The target is a glyoxalase/bleomycin resistance/extradiol dioxygenase family protein from Novosphingobium.

Target sequence: MTVKGLDHVNIIAGDLDETARFYGDLLGLRRGETPGTAMGFKGAWLHDASGTPIIHLMAWNDDRHADLNRGSATGSIDHVALACEDFAGTLARCEALGVEHRVNDRKYGDLRQVFVRDPNNVMLELNFAGD

Starting nanobody, numbered sequentially along the chain: EVQLVESGGGLVQPGGSLRLSCTASGMIDDILVMGWYRQAPGNQRELAATISNTGYTNYADSVKGRFTISRDKNTVYLQMNSLKPEDTAVYYCHLLSLLADGKVEQYWGQGTQVTVSS

Here is the predicted structure of the unmutated complex.
Amino acid sequence: MTVKGLDHVNIIAGDLDETARFYGDLLGLRRGETPGTAMGFKGAWLHDASGTPIIHLMAWNDDRHADLNRGSATGSIDHVALACEDFAGTLARCEALGVEHRVNDRKYGDLRQVFVRDPNNVMLELNFAGD
Amino acid sequence: EVQLVESGGGLVQPGGSLRLSCTASGMIDDILVMGWYRQAPGNQRELAATISNTGYTNYADSVKGRFTISRDKNTVYLQMNSLKPEDTAVYYCHLLSLLADGKVEQYWGQGTQVTVSS
């Protein structure tokens, strides 16, 4: 069995449009349609700069997610890390959009990190190597 | 080069209203956020209100309910109602742009004075 890489992360969104807007405004991810709408599930795909769909947003569904706490915890997943460019520009977006954030500045070599939470309390680690 | 031209400042009595406008001109690829920051004498510049290209708005707590930001293409407006002496400041237009290389650039206006005084 051969894994070729991480394909995507699926995030349950308490508010699909708000969540998609967060990722678009802050990180430039582009929203696309989901084929799951025909099966009664609402969702969206978020595409990175190369056009790759890397995040699947699934709208909260009371029947499917009955055993979960809406918007409060991610279980044993501590965070999702994203490779990013433009450290200064990302900080400017965080400030202008009123997004709380934390910065680790070059703790390991040239790596800079920005930590933010999405609207569903998913911790995002934004990594800027050589930026 | 991008230029930001503000207008609408002036002198007004407490409880009055003003409408600021700021028009961006020049080569602008993508406007991500436009808004207003303000700086009172002796203070640091602070965010007053911003609006993203998706319509998301962010307001300082001190102006919520009194100020309304809106945008029409390359022009941003700040409707300021129920003005207080504490709103006296120079108001700077601010713009975040996404450049063709994917980097974010910031632009600032020269500022327009708002004075709330009897």

All structures and binding effects described here are computed predictions, not measurements.

N58F, in the binder's CDR2, scores above the starting design and becomes the reference. The asparagine rests against target L97, and phenylalanine extends that contact to G98, probably covering this nonpolar patch better than an amide can. Binder T50 also settles against target A96, although binder L32 and L47 lose contacts and K103 gives up its salt bridge to target D131.

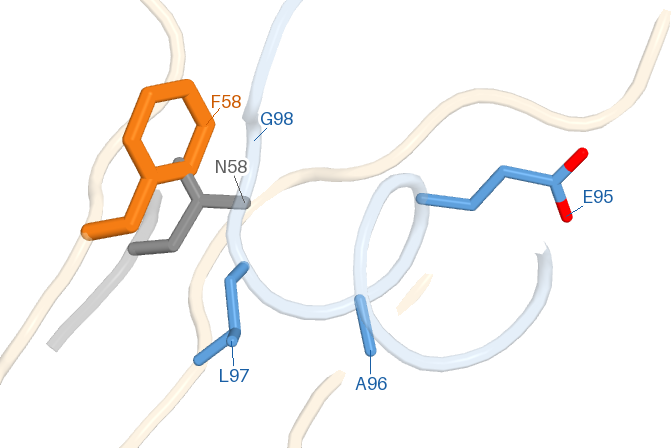
N58F beside target E95, A96, L97 and G98, with the old side chain in gray, the new one in orange and target residues in blue. The close-ups each come from a single predicted structure, whose polar contacts are dashed; a bond that most other predictions lack is treated as absent in the text.

L32Q+Q106T, in CDR1 and CDR3, scores far below the reference. Beforehand, binder L32 only grazes target R93, and Q106 only grazes target A92. The mutant has no reliably modelled binding position, a change that such faint contacts do not explain.

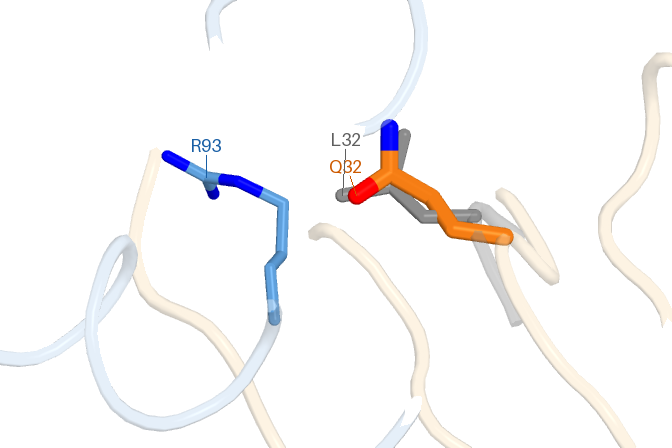
L32Q near target R93.

F58T+K103V also scores far below the reference. It removes the ring lying on target L97 and G98, together with the CDR3 lysine lying against target D86, and no dependable complex emerges. Lost nonpolar coverage or lost positive charge beside an acid could be responsible.

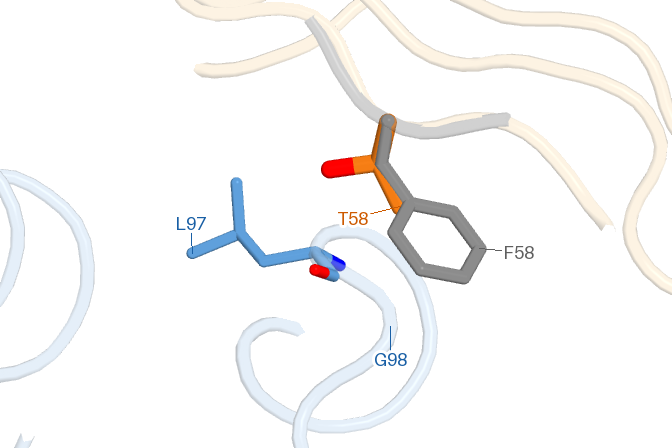
F58T, overlaid on the earlier design's pose, with target L97 and G98.

With L96F, in CDR3, the design scores below the reference. Leucine fits against A92, R93 and A96 on a target helix, whereas phenylalanine keeps only the first two. The binder shifts, picking up contacts elsewhere but losing those from V33 to target A96 and from T54 to target D25, including a hydrogen bond. The ring seems too bulky for the original seating.

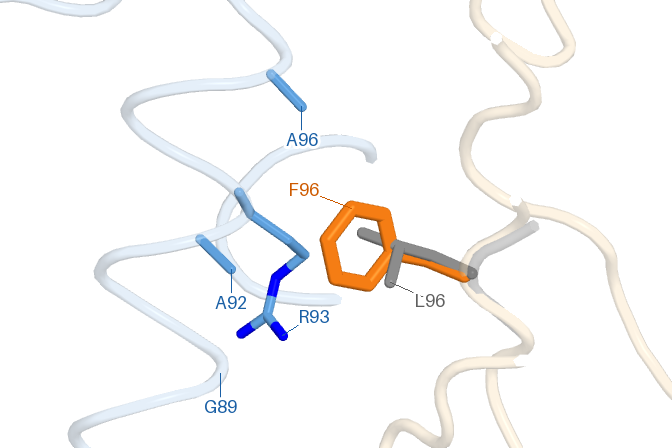
L96F with target G89, A92, R93 and A96, the old binder overlaid on the new pose.

The CDR3 mutant L98I scores below the reference. Both leucine and isoleucine merely brush target R93, so the contacts leave the difference unexplained.

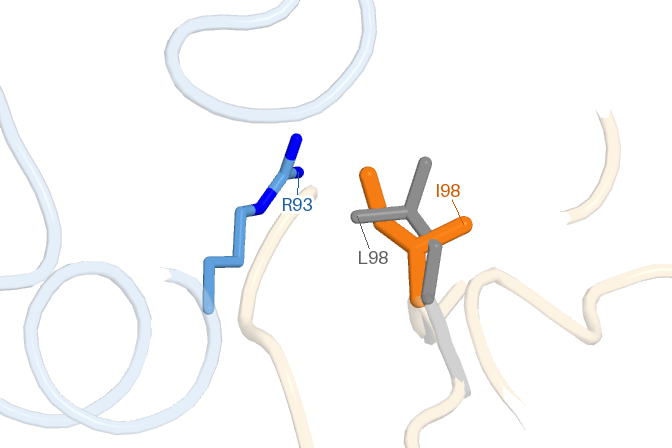
L98I near target R93.

Y56R+F58N, both in CDR2, scores far below the reference. Binder Y56 lies against target R21 and L97, and F58 against target L97 and G98; without the two rings, the binder cannot be placed with confidence. The starting design forms a modelled interface with N58, which casts suspicion on Y56R. Arginine may cover the leucine poorly and be repelled by target R21.

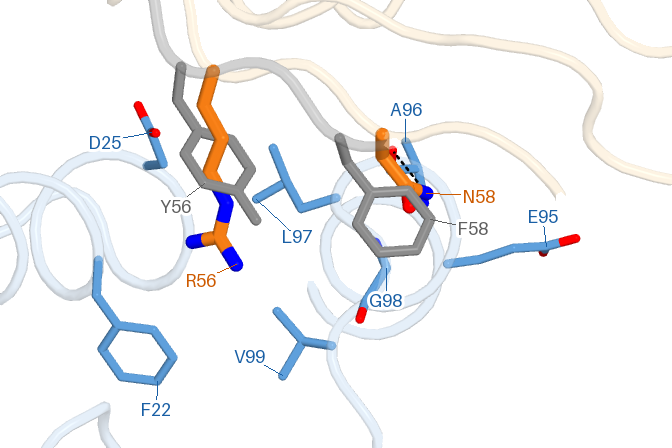
Y56R and F58N among target F22, D25 and E95 through V99.

T54S+V104T scores above the reference, and both mutations are carried forward. In CDR2, serine keeps threonine's contact with target R21 and its hydrogen bond to D25, while packing less against that aspartate. In CDR3, threonine keeps valine's backbone hydrogen bond to target D86 and contact with G89, and adds a hydrogen bond to R93. Binder V33 loses touch with target A96. A hydroxyl on a valine-sized side chain at 104 is a plausible source of the gain, but neither mutation is tested alone.

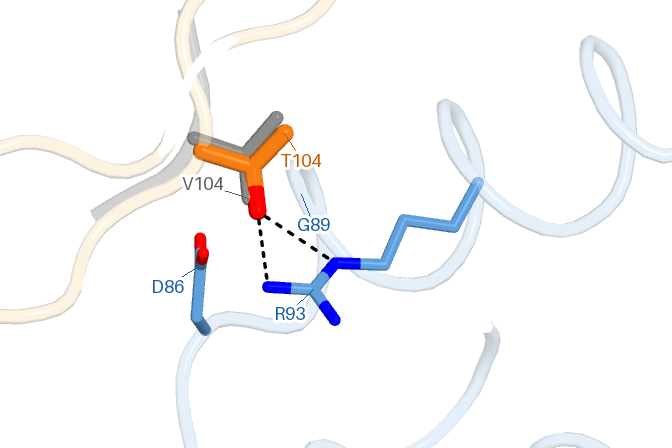
V104T with target D86, G89 and R93.

The mutant F58L+K103E scores far below this reference. Leucine offers target L97 and G98 less surface than the ring does, and glutamate puts a negative charge where lysine meets target D86. Either could be harmful, but the modelled complex is too uncertain to show new contacts.

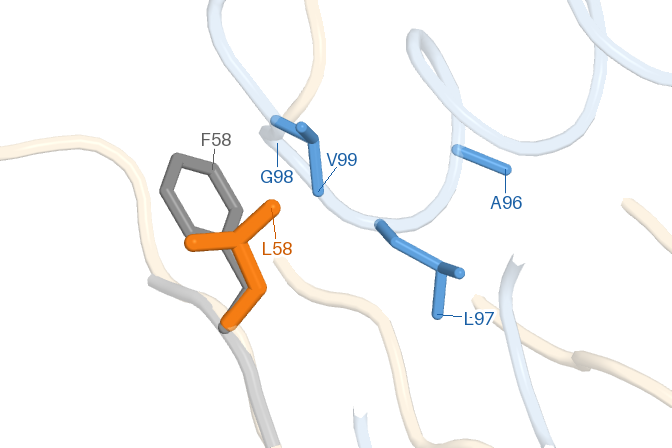
F58L, overlaid on the earlier design's pose, with target A96 through V99.

G102N+K103R+T104S, all in CDR3, scores far below the reference. Binder N102 skims target E85 as well as the D86 that glycine brushes, while R103 retains little of lysine's contact with D86. Binder S104 keeps the backbone bond to target D86 and adds a side-chain bond there, but loses the one to R93. Binder L32 gains contact with target R93, and L96 parts from target A96. The missing R93 bond may matter, though the three mutations cannot be separated.

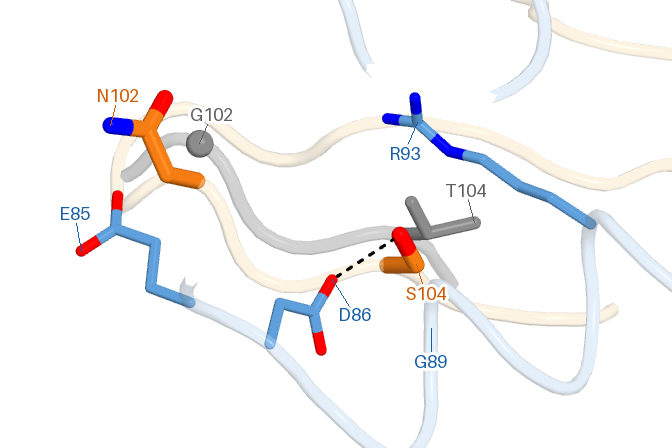
T104S and G102N with target E85, D86, G89 and R93.

With V33Y+F58V, the design scores far below the reference. Both original residues, in CDR1 and CDR2, touch target L97, and the mutant finds no well-defined position. Tyrosine may crowd the target helix, or valine may be too short to replace the ring.

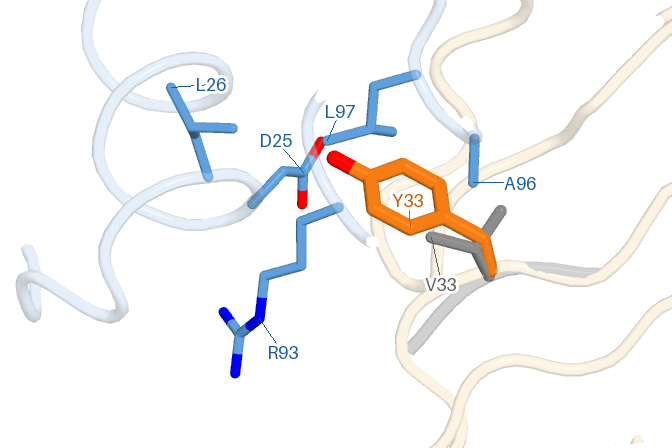
V33Y, overlaid on the earlier design's pose, with target D25, L26, R93, A96 and L97.

L99R, in CDR3, scores above the reference and is kept. Neither leucine nor arginine makes a lasting contact with the target, so the interface offers no direct explanation.

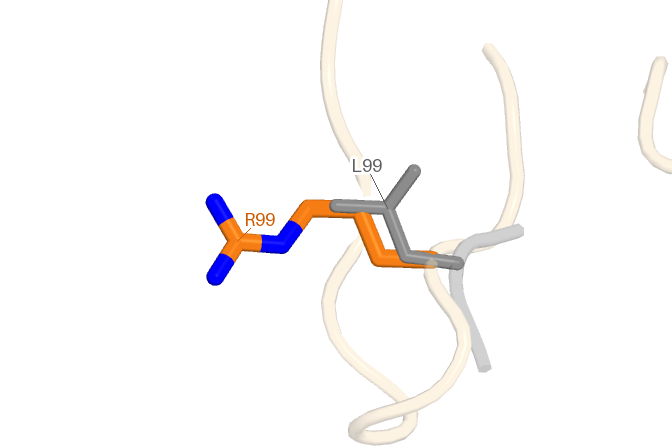
L99R, with no target residue close enough to be drawn.

The CDR3 pair G102V+Q106V scores below the reference. Binder V102 brushes target E85 in addition to D86, V106 grazes target A92 just as glutamine does, and T104 gains a hydrogen bond to target D86. These contacts do not account for the decline; one possibility is that branched valines constrain the loop.

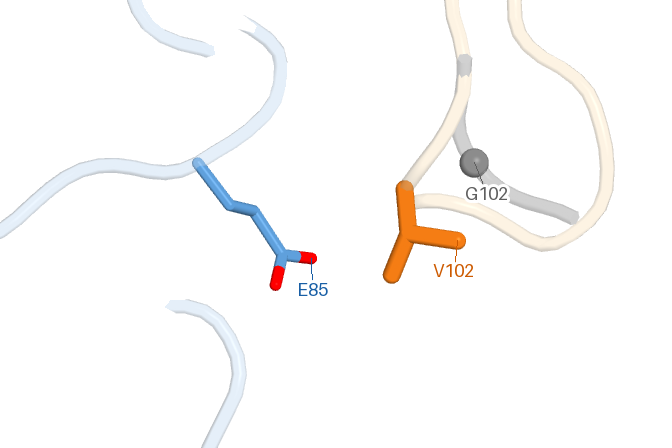
G102V near target E85.

T104L scores far below the reference. Threonine sits against target G89 and hydrogen-bonds to D86 and R93, whereas the leucine mutant yields no trustworthy complex. Valine also lacks a hydroxyl yet supports an interface in earlier designs, so leucine's size and shape are the likelier problem.

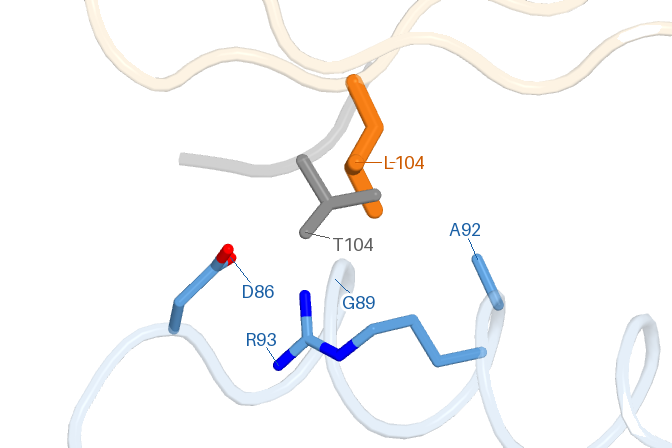
T104L with target D86, G89, A92 and R93.

G102N+T104L likewise scores far below the reference. The binder's placement is again uncertain. Glycine at 102 has only a marginal contact with target D86 to lose, and T104L alone is enough to produce this kind of result.

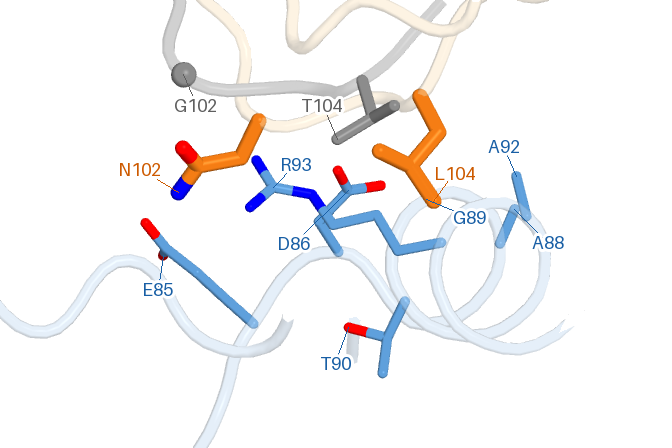
T104L and G102N, overlaid on the earlier design's pose, with target residues including E85, D86, G89 and R93.

V33I+S52A+D101N, one mutation in each CDR, scores above the reference and replaces it. Isoleucine keeps valine's contact with target L97 and also reaches A96, which binder L96 relinquishes. Alanine gives up serine's hydrogen bond to target D25 and only skims D25 and L97, while binder position 101 has no stable contact before or after. Binder T104 gains a side-chain hydrogen bond to target D86. That bond and the added nonpolar reach may outweigh the losses, but no single mutation can be credited.

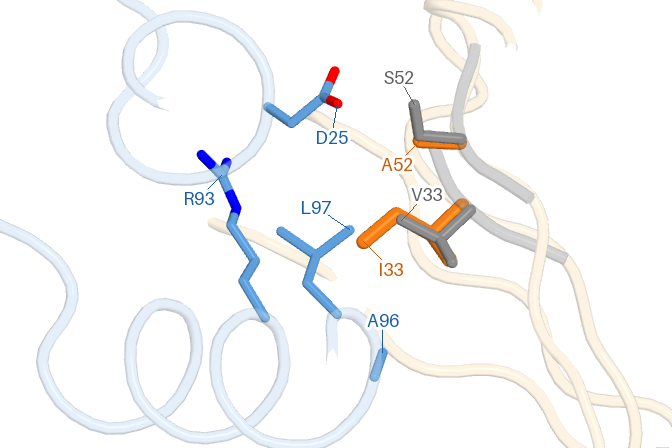
V33I and S52A with target D25, R93, A96 and L97.

L32F+G102Q+K103R scores about level with the reference and is not kept. Binder R103 preserves lysine's contact with target D86 and forms salt bridges to D86 and D131, and binder I31 meets target G28. Meanwhile, binder positions 32, 102 and 106 lose their contacts with target R93, D86 and A92, respectively. The gains and losses may cancel, or the salt bridges may simply contribute little.

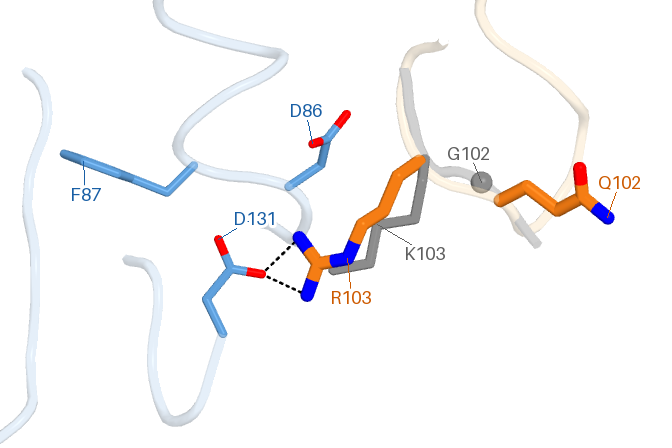
K103R and G102Q with target D86, F87 and D131.

The best design overall carries V33I+S52A+T54S+N58F+L99R+D101N+V104T. It scores far above the starting nanobody, and its interface is predicted with confidence.

Final sequence: EVQLVESGGGLVQPGGSLRLSCTASGMIDDILIMGWYRQAPGNQRELAATIANSGYTFYADSVKGRFTISRDKNTVYLQMNSLKPEDTAVYYCHLLSLRANGKTEQYWGQGTQVTVSS

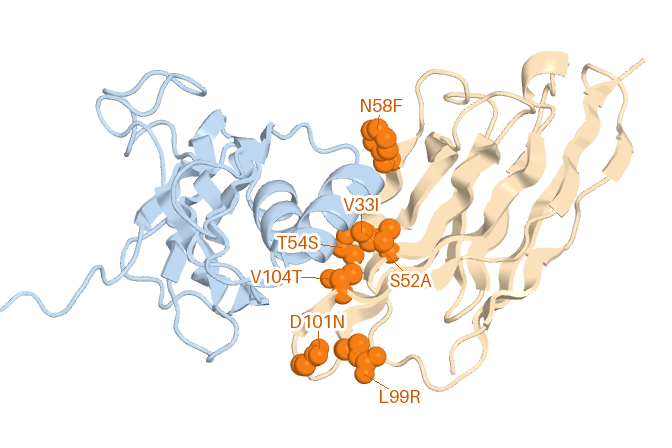
The whole final complex, with the target in pale blue, the binder in pale orange and side chains that differ from the start as orange spheres.

The predictions favor a binder that covers the nonpolar helix end at target A96, L97 and G98. Aromatic residues suit binder positions 56 and 58: Y56 lies on target L97 and hydrogen-bonds to its backbone, and F58 is an improvement on its own. Every mutant that removes F58 scores far below its reference, although each also carries another mutation. Medium-sized aliphatic residues suit binder positions 33 and 96, along the same helix. Binder T50 and framework L47 complete the cover of target A96, with T50 bonding to its backbone.

Around this patch, the models favor small hydroxyl-bearing side chains: binder S54 for target D25, and binder T104, which fits against target G89 while bonding to D86 and R93. Lysine at binder 103 suits the acidic target D86, though added salt bridges there bring no evident net gain. The changes to avoid are extra bulk at binder 96 or 104, isoleucine at 98 and, on less direct evidence, loss of the rings at 56 and 58.